# Reading an antibody interface on a PC4-like domain

An asparagine on a loop between two strands, with several glutamates nearby, marks the site explored here. The target is a transcriptional coactivator p15 (PC4) C-terminal domain-containing protein, possibly just one domain of it, and the binder is an antibody Fv. Every structure and binding effect described is a computed prediction, however plausible, and none has been measured.

Target sequence: MPYDKGLDVETFKEVKEFNETRITIGVFSYNGGNKKLQLTRENLDQTGEWRFTKLGRMTKDEAKEIIPIMGRAIENM

Starting antibody: VH: EVKLVESGEGLVKPGGSLKLSCAASGFTLSSYMMSWVRQTPEKRLDWVAYILANGSRSYYADTVKGRFTISRDNARNTLYLQMSSLKSEDTAMYYCTRRENSNNLLVMDVWGTGTTVTVSS VL: DIVMTQSQKFMSTSVGDRVSVTCKASQNVDSYLAWYQQKSGQSPKVVIYSASRRYSGVPDRFTGSGSGTDFTLTISNVQSEDLAEYFCHQHRRVRSTFGGGTKLEIK

In silico complex, binder last:
């Protein structure tokens, strides 16, 4: 059965913006399955739209800001 | 105390120019993305322009693109809006606003007191 | 641009009542939705962020709900100081947009 976005339930979401990039910490359950933590990155393009990209490497400052958000997300898992 | 104060109010004729300033105090401007938002006489709120914290990019509403320029002087803790080719529909109270970038709020958490621009024949 | 529609321009209520202000987005804005309160002669102030979270100092009688395209600000046990205009605002994109506003009148 192919992936069905409608079965993917988001139970936690927090976003941190860093000028031209932002990192989202989410908790998802697919089709009633186990809750899983997801980190995603978006970059701001020239038109003002946020576009998904690789999470890649995080800077020290990014990691410091994300740690407390991950802590809150775990409480939702 | 965190505060934003706009200045540069004016009564100008259509086609005229005006420059607004926004003085920031109680925080470091270079840490924040900033915007101008205007409120028309009918009380409608219109986003006008947005500038990244380092000033590398700026974005404009279609209604002002090509006529307005947002800029920042982080050393002076000041935001600017240069307006040219003014039209009657630009008549509004102009607010500068700070976009919150901590605590995951992502909203305009600080608004100035506003400055009035009137464009009239 | 994403159009934000507040279908009611005016709402009249009494102290102690419950009122709901609605806001509809022309396309999905996820939870990038804030509610601003503006009292006469003042600058707007944020009351709800992330669609449903109260800003610091906002009474718990203010609640926000919804995601995607349909959003509601509910004020329970309305007080006289809640007399204001309320605007929804999407910031899913940098080119953000406000709703037309809903003016709450207390009889």
């Amino acid at each position: 059965m192919p992936y069905d976005k409608g079965l993917d339930v988001e139970t936690f979401k927090e976003v941190k913006e860093f000028n031209e990039t932002r990192i989202t910490i989410g908790v998802f359950s697919y089709n009633g399955g186990n809750k899983k933590l997801q980190l995603t990155r978006e970059n701001l393009d020239q038109t003002g739209e946020w576009r998904f990209t690789k999470l890649g490497r995080m800077t020290k400052d990014e990691a410091k800001e994300i740690i407390p958000i991950m802590g809150r997300a775990i409480e939702n898992m | 105390e965190v505060k934003l104060v706009e200045s540069g109010e004016g009564l100008v004729k259509p086609g005229g120019s005006l420059k607004l300033s926004c003085a920031a105090s109680g925080f470091t401007l270079s840490s924040y993305m900033m915007s101008w938002v205007r409120q028309t006489p009918e009380k409608r709120l219109d986003w006008v322009a947005y500038i990244l914290a380092n000033g590398s990019r700026s974005y404009y509403a279609d209604t002002v693109k090509g006529r307005f320029t947002i800029s920042r002087d982080n050393a002076r803790n000041t935001l600017y809006l240069q307006m040219s080719s003014l039209k009657s529909e630009d008549t509004a109270m102009y607010y500068c606003t700070r976009r919150e970038n901590s605590n995951n709020l992502l909203v305009m958490d600080v608004w100035g007191t506003g400055t009035t621009v009137t464009v009239s024949s | 641009d994403i159009v934000m529609t507040q279908s009611q321009k005016f709402m009249s209520t009494s102290v102690g009542d419950r009122v709901s202000v609605t806001c509809k987005a022309s396309q999905n804005v996820d939870s990038y939705l804030a509610w601003y309160q503006q009292k006469s002669g003042q600058s707007p102030k944020v009351v709800i962020y992330s669609a449903s979270r109260r800003y610091s100092g906002v009474p718990d009688r203010f609640t926000g709900s919804g995601s995607g395209t349909d959003f509601t600000l509910t004020i329970s046990n309305v007080q006289s100081e809640d007399l204001a205009e309320y605007f929804c605002h999407q910031h899913r994109r940098v080119r953000s947009t406000f709703g037309g506003g809903t003016k709450l009148e207390i009889k």

Numbering runs sequentially along each chain. H: and L: mark the antibody's heavy and light chains, while unprefixed residues, such as that asparagine, Asn19, belong to the target. Each round mutates the template, the best design so far, and is compared with it.

## Round 1: H:N101K

H:Asn101, in CDR-H3, hydrogen-bonds to Lys16 through its backbone. Lysine here is computed to be neutral, so the template stays. The bond survives, as one made by the main chain can, while nearby H:Asn104 trades its Glu14 contacts and Val15 packing for packing on Lys16.

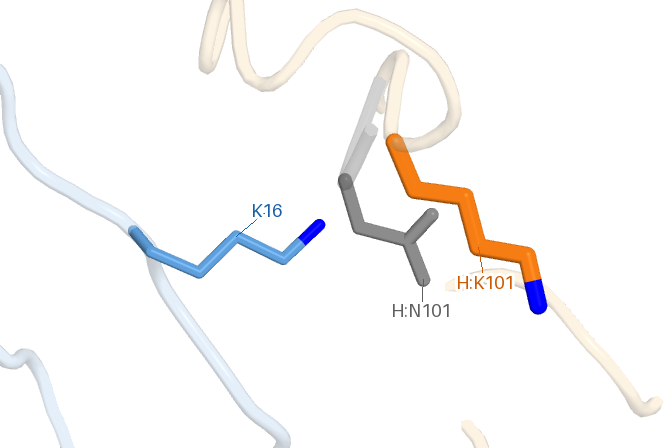
H:N101K beside Lys16, with the old side chain gray, the new one orange and target residues blue. Only one of the repeated predictions is pictured each time, with dashes for its possible hydrogen bonds; the text counts only contacts that most of the models share.

## Round 2: H:L52S + L:Y32L

H:Leu52 in CDR-H2 rests against Asn19 and Glu20, and L:Tyr32 in CDR-L1 against Val15 and Arg22. The pair underperforms in silico and is dropped. No reliable binding pose emerges. Both replacements are smaller and may give up useful packing, but their effects cannot be separated.

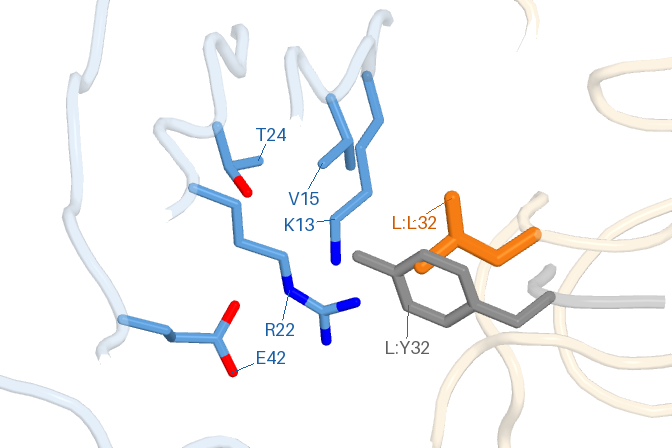
L:Y32L with Lys13, Val15, Arg22, Thr24 and Glu42.

## Round 3: H:N101Q + L:R93K

H:Asn101 has its backbone bond to Lys16, while L:Arg93 in CDR-L3 packs against Glu49 and forms a salt bridge with it. The computed result is a tie, leaving the template unchanged. Both conservative replacements reproduce the old contacts, although H:Asn104 again shifts from Glu14 toward Lys16.

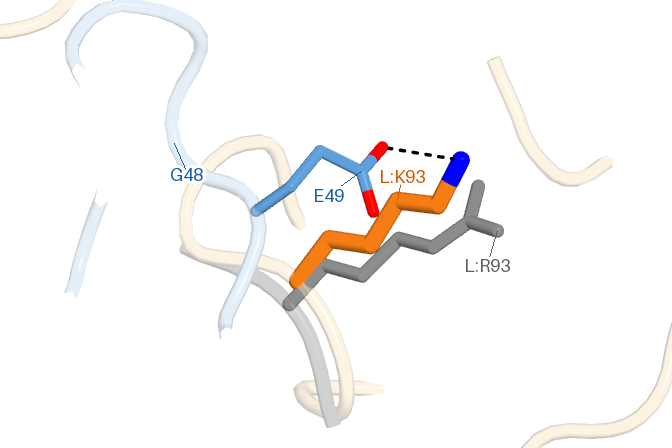
L:R93K near Gly48 and Glu49.

## Round 4: H:N101L

Leucine replaces the polar side chain of H:Asn101, the backbone partner of Lys16. This variant performs about as well as the template in silico and is not adopted. The bond persists and leucine adds packing on Glu17, but hydrogen bonds from H:Ser56 to Glu20 and H:Asn104 to Glu14 disappear. Gains and losses may cancel.

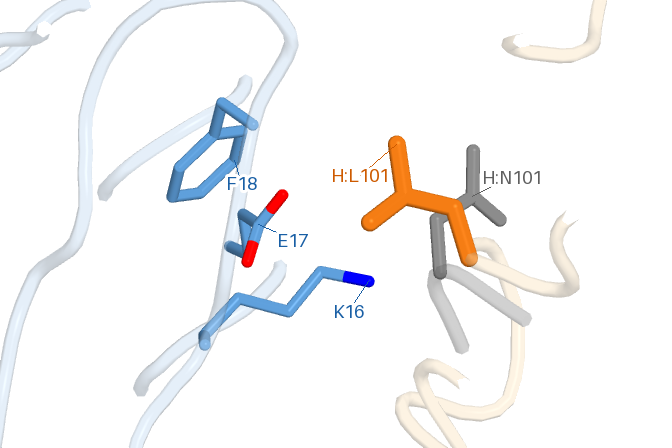
H:N101L alongside Lys16, Glu17 and Phe18.

## Round 5: H:L52Y

H:Leu52, which lies against Asn19 and Glu20, becomes an aromatic residue. The mutation is computed to be strongly unfavorable and is discarded. Without a trustworthy pose there are no new contacts to inspect, but a rigid ring with a hydroxyl at its tip may be too large to sit against this loop.

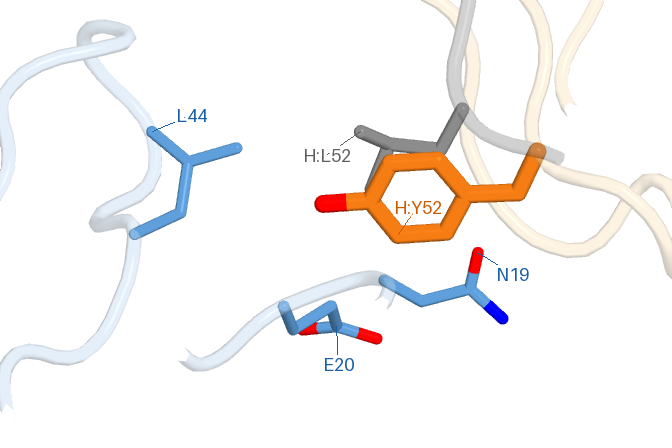
H:L52Y with Asn19, Glu20 and Leu44.

## Round 6: H:R99L

H:Arg99 in CDR-H3 forms a salt bridge with Glu17. With leucine in its place, the design badly underperforms in silico, and the template stands. The complex cannot be modelled with confidence. Leucine offers neither charge nor hydrogen bonding to a carboxylate, so Glu17 is probably left without its partner.

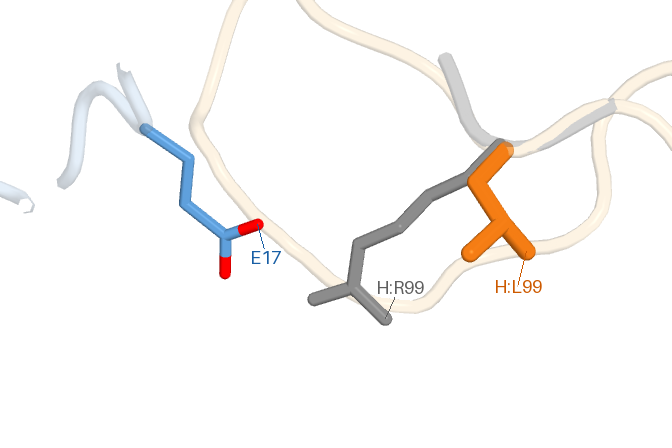
H:R99L near Glu17, with the variant laid onto the earlier design's pose.

## Round 7: H:R99K

The same arginine, paired with Glu17, now becomes lysine. This variant outperforms the template by a wide margin in silico and replaces it.

The salt bridge remains. H:Asn101 gains a hydrogen bond to Lys16, H:Asn104 packs on that residue too, and H:Asn54 exchanges a hydrogen bond to Asn19 for packing. Lysine's smaller charged group may let the loops settle better, though the contacts only partly explain so large a gain.

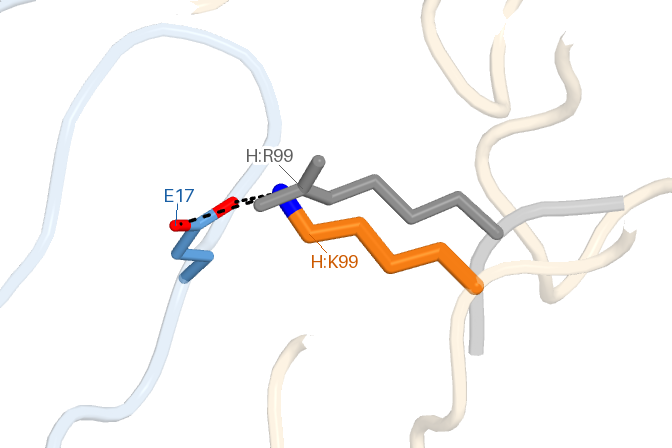
H:R99K and Glu17.

## Round 8: H:M33H + H:S102T

H:Met33 in CDR-H1 packs on Asn19, whereas H:Ser102 in CDR-H3 has no stable contact with the target. Together the mutations are computed to be favorable, and both enter the template.

Histidine keeps the packing and adds a hydrogen bond to the Phe18 backbone, while H:Leu52 loses touch with Glu20. Exposed loop backbone suits a polar partner, making the new bond a plausible cause. H:Thr102 makes no steady contact, but could contribute through loop shape.

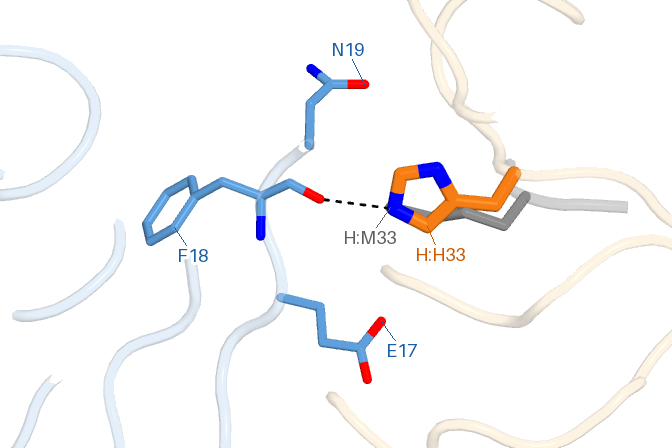
H:M33H beside Glu17, Phe18 and Asn19.

## Round 9: H:R57K + H:L106V

H:Arg57 in CDR-H2 packs and forms a salt bridge with Glu20, and also hydrogen-bonds to the backbone of Leu44 and Asp45. H:Leu106 in CDR-H3 covers Val15 and Glu17. In silico the double mutant underperforms severely, so neither change is kept.

Lysine holds Glu20 but loses both backbone partners, and H:Tyr59 slips off Gln46. Valine retains leucine's contacts, and L:Ser31 and L:Tyr32 pick up Lys13. Arginine's branched tip can bridge several acceptors, so its loss is the likelier cause, though neither mutation is tested alone.

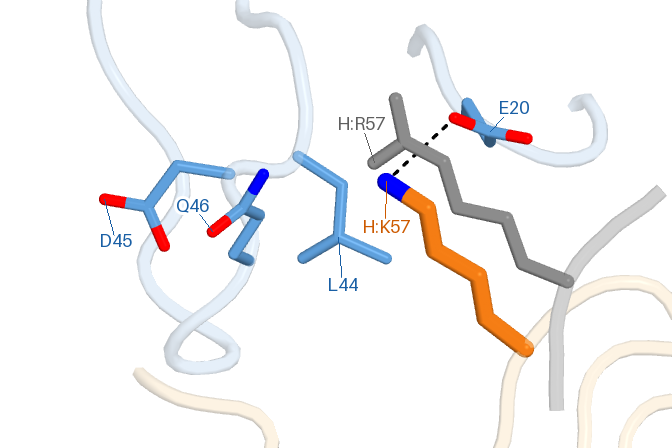
H:R57K with Glu20, Leu44, Asp45 and Gln46.

## Round 10: L:S52T + L:R93D

L:Ser52 in CDR-L2 makes no lasting target contact, and L:Arg93 has its packing and salt bridge with Glu49. The combination outperforms the template in silico, and both mutations are carried forward.

Aspartate gives up the salt bridge but still packs on Glu49 and now hydrogen-bonds to the Trp50 backbone. The backbone of L:Arg92 also gains a bond to Arg22. A short acceptor reaching the strand's main chain may be worth more than the charge pair, although L:Thr52, still without steady contact, could share the credit.

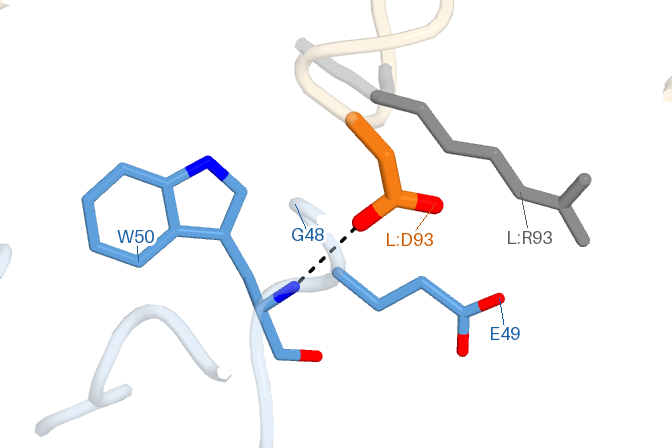
L:R93D with Gly48, Glu49 and Trp50.

## Round 11: L:R92Q

In the current template, L:Arg92 in CDR-L3 bonds to Arg22 through its backbone. Glutamine is computed to make little difference and is not retained. It only grazes Arg22 and Trp50, while L:Tyr32 exchanges packing on Arg22 for a hydrogen bond to Lys13. The positive charge at L:92 appears dispensable.

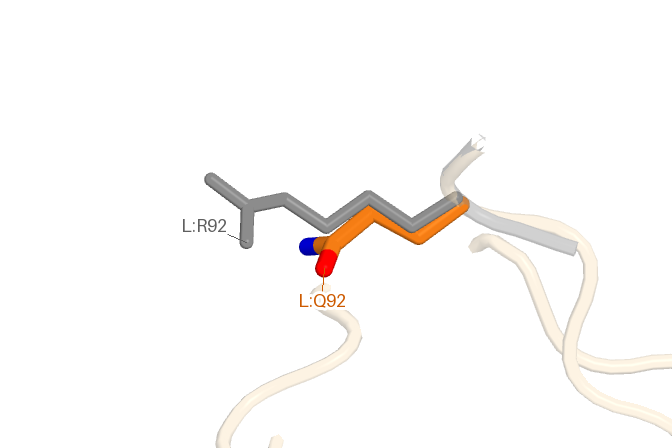
L:R92Q, with no target residue close enough to be drawn.

## Round 12: H:K99S

H:Lys99 supplies the salt bridge to Glu17. Shortening it to serine is computed to be unfavorable, so lysine stays. Serine makes no steady target contact, and a new bond from H:Asn101 to the Glu17 backbone apparently fails to compensate. Together with the leucine result, this suggests that Glu17 needs a positive partner long enough to reach it.

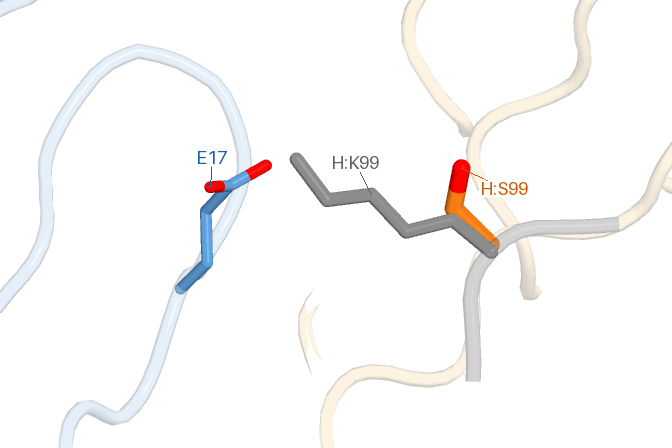
H:K99S and Glu17.

## Round 13: H:N101T + H:M108L

H:Asn101 contacts Lys16 by its backbone, and H:Met108, also in CDR-H3, has no regular target partner. The variant matches the template in silico without displacing it. Threonine preserves the backbone bond and leucine stays out of the interface, consistent with little having changed.

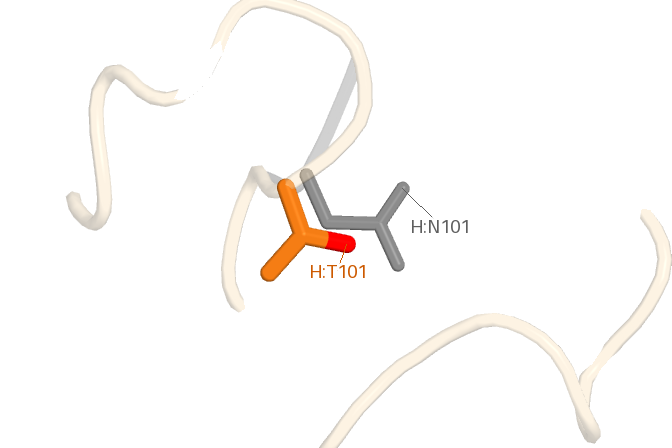
H:N101T, with no target residue near enough to be shown.

## Round 14: H:N101Y + L:D93R

H:Asn101 bonds to Lys16, while L:Asp93 packs on Glu49 and bonds to the Trp50 backbone. This pair is computed to be highly unfavorable and is set aside.

Tyrosine keeps the Lys16 bond and adds packing on Glu17. Arginine recovers the Glu49 salt bridge but loses Trp50. L:Arg92 gains a salt bridge with Glu42, yet loses its bond to Arg22 and sits near that like charge, and H:Asn104 loses its bond to Glu14. Undoing the aspartate of round 10 probably hurts, but tyrosine's bulk may also matter.

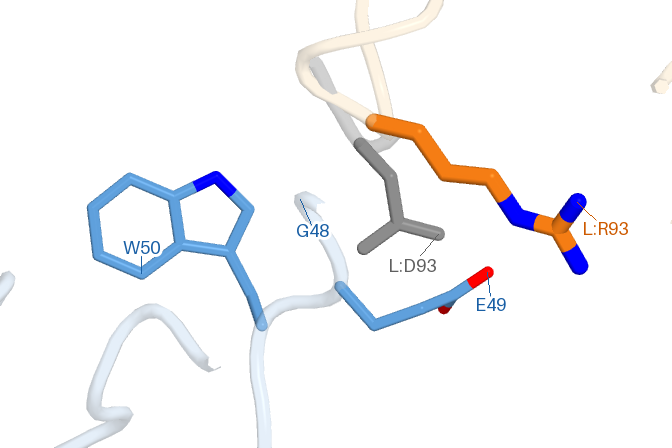
L:D93R with Gly48, Glu49 and Trp50.

## Round 15: H:L52F

H:Leu52 now sits against Asn19 and Leu44. Phenylalanine underperforms it in silico, and the template is unchanged. The ring keeps both contacts and adds Glu20, but H:His33 loses its bond to Phe18, and the backbones of H:Ala53 and H:Asn54 lose theirs to Asn19. As suspected with tyrosine, a ring seems to crowd the loop away from its polar partners.

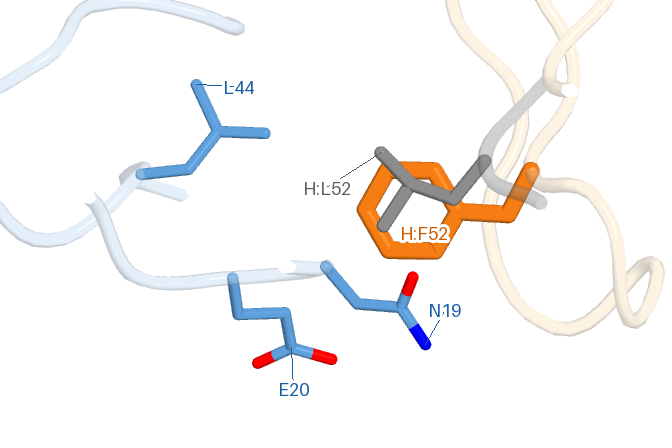
H:L52F among Asn19, Glu20 and Leu44.

## Round 16: H:N104E + L:S31G

H:Asn104 in CDR-H3 hydrogen-bonds to Glu14 and packs along Glu14, Val15 and Lys16, while L:Ser31 in CDR-L1 just brushes Lys13. The computed effect is unfavorable, and neither mutation is kept.

Glutamate touches only Glu14, bringing two negative charges together. Glycine makes no steady contact, though the L:Asp30 backbone gains a bond to Lys13. Repulsion and lost packing are the likely explanation, but glycine's added flexibility cannot be excluded.

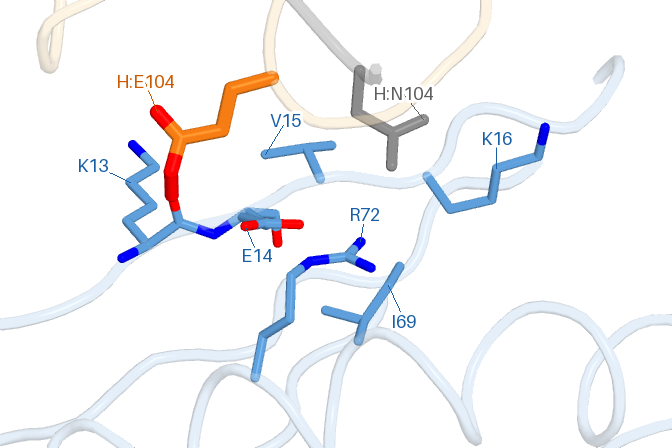
H:N104E with Lys13, Glu14, Val15, Lys16, Ile69 and Arg72.

## What this target wants from a binder

The best design is the template from round 10, carrying H:M33H + H:R99K + H:S102T + L:S52T + L:R93D. It far outperforms the starting antibody in silico, and its interface is modelled with confidence.

Final antibody: VH: EVKLVESGEGLVKPGGSLKLSCAASGFTLSSYHMSWVRQTPEKRLDWVAYILANGSRSYYADTVKGRFTISRDNARNTLYLQMSSLKSEDTAMYYCTRKENTNNLLVMDVWGTGTTVTVSS VL: DIVMTQSQKFMSTSVGDRVSVTCKASQNVDSYLAWYQQKSGQSPKVVIYSATRRYSGVPDRFTGSGSGTDFTLTISNVQSEDLAEYFCHQHRDVRSTFGGGTKLEIK

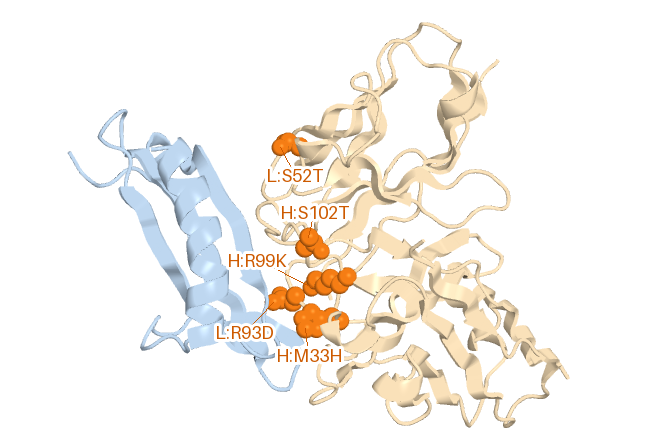
The final complex, with the target pale blue, the binder pale orange and side chains that differ from the start as orange spheres.

The predictions favor a positive partner for Glu17, with lysine well ahead of arginine at H:99. At H:57 they appear to favor arginine, which links Glu20 to the Leu44 and Asp45 backbone. Around Asn19 they favor leucine at H:52, leaving room for hydrogen bonds from H:Ala53, H:Asn54 and H:His33.

Along the strands, the preferred design has a neutral amide at H:104, aspartate at L:93 reaching the Trp50 backbone, and H:Leu106 and L:Tyr32 covering Val15. These preferences, like those at H:33 and H:57, rest on paired mutations. H:Tyr59 and L:Val94 pack on Leu44 and Gly48 but are never varied. H:101 tolerates several nonaromatic side chains, and L:92 accepts glutamine.

The predictions argue against aromatic rings at H:52, uncharged residues at H:99 and, less certainly, an acid facing Glu14. Although the site is rich in acidic residues, the modelled outcomes favor well-placed charges and hydrogen bonds to the target's backbone over simply adding salt bridges.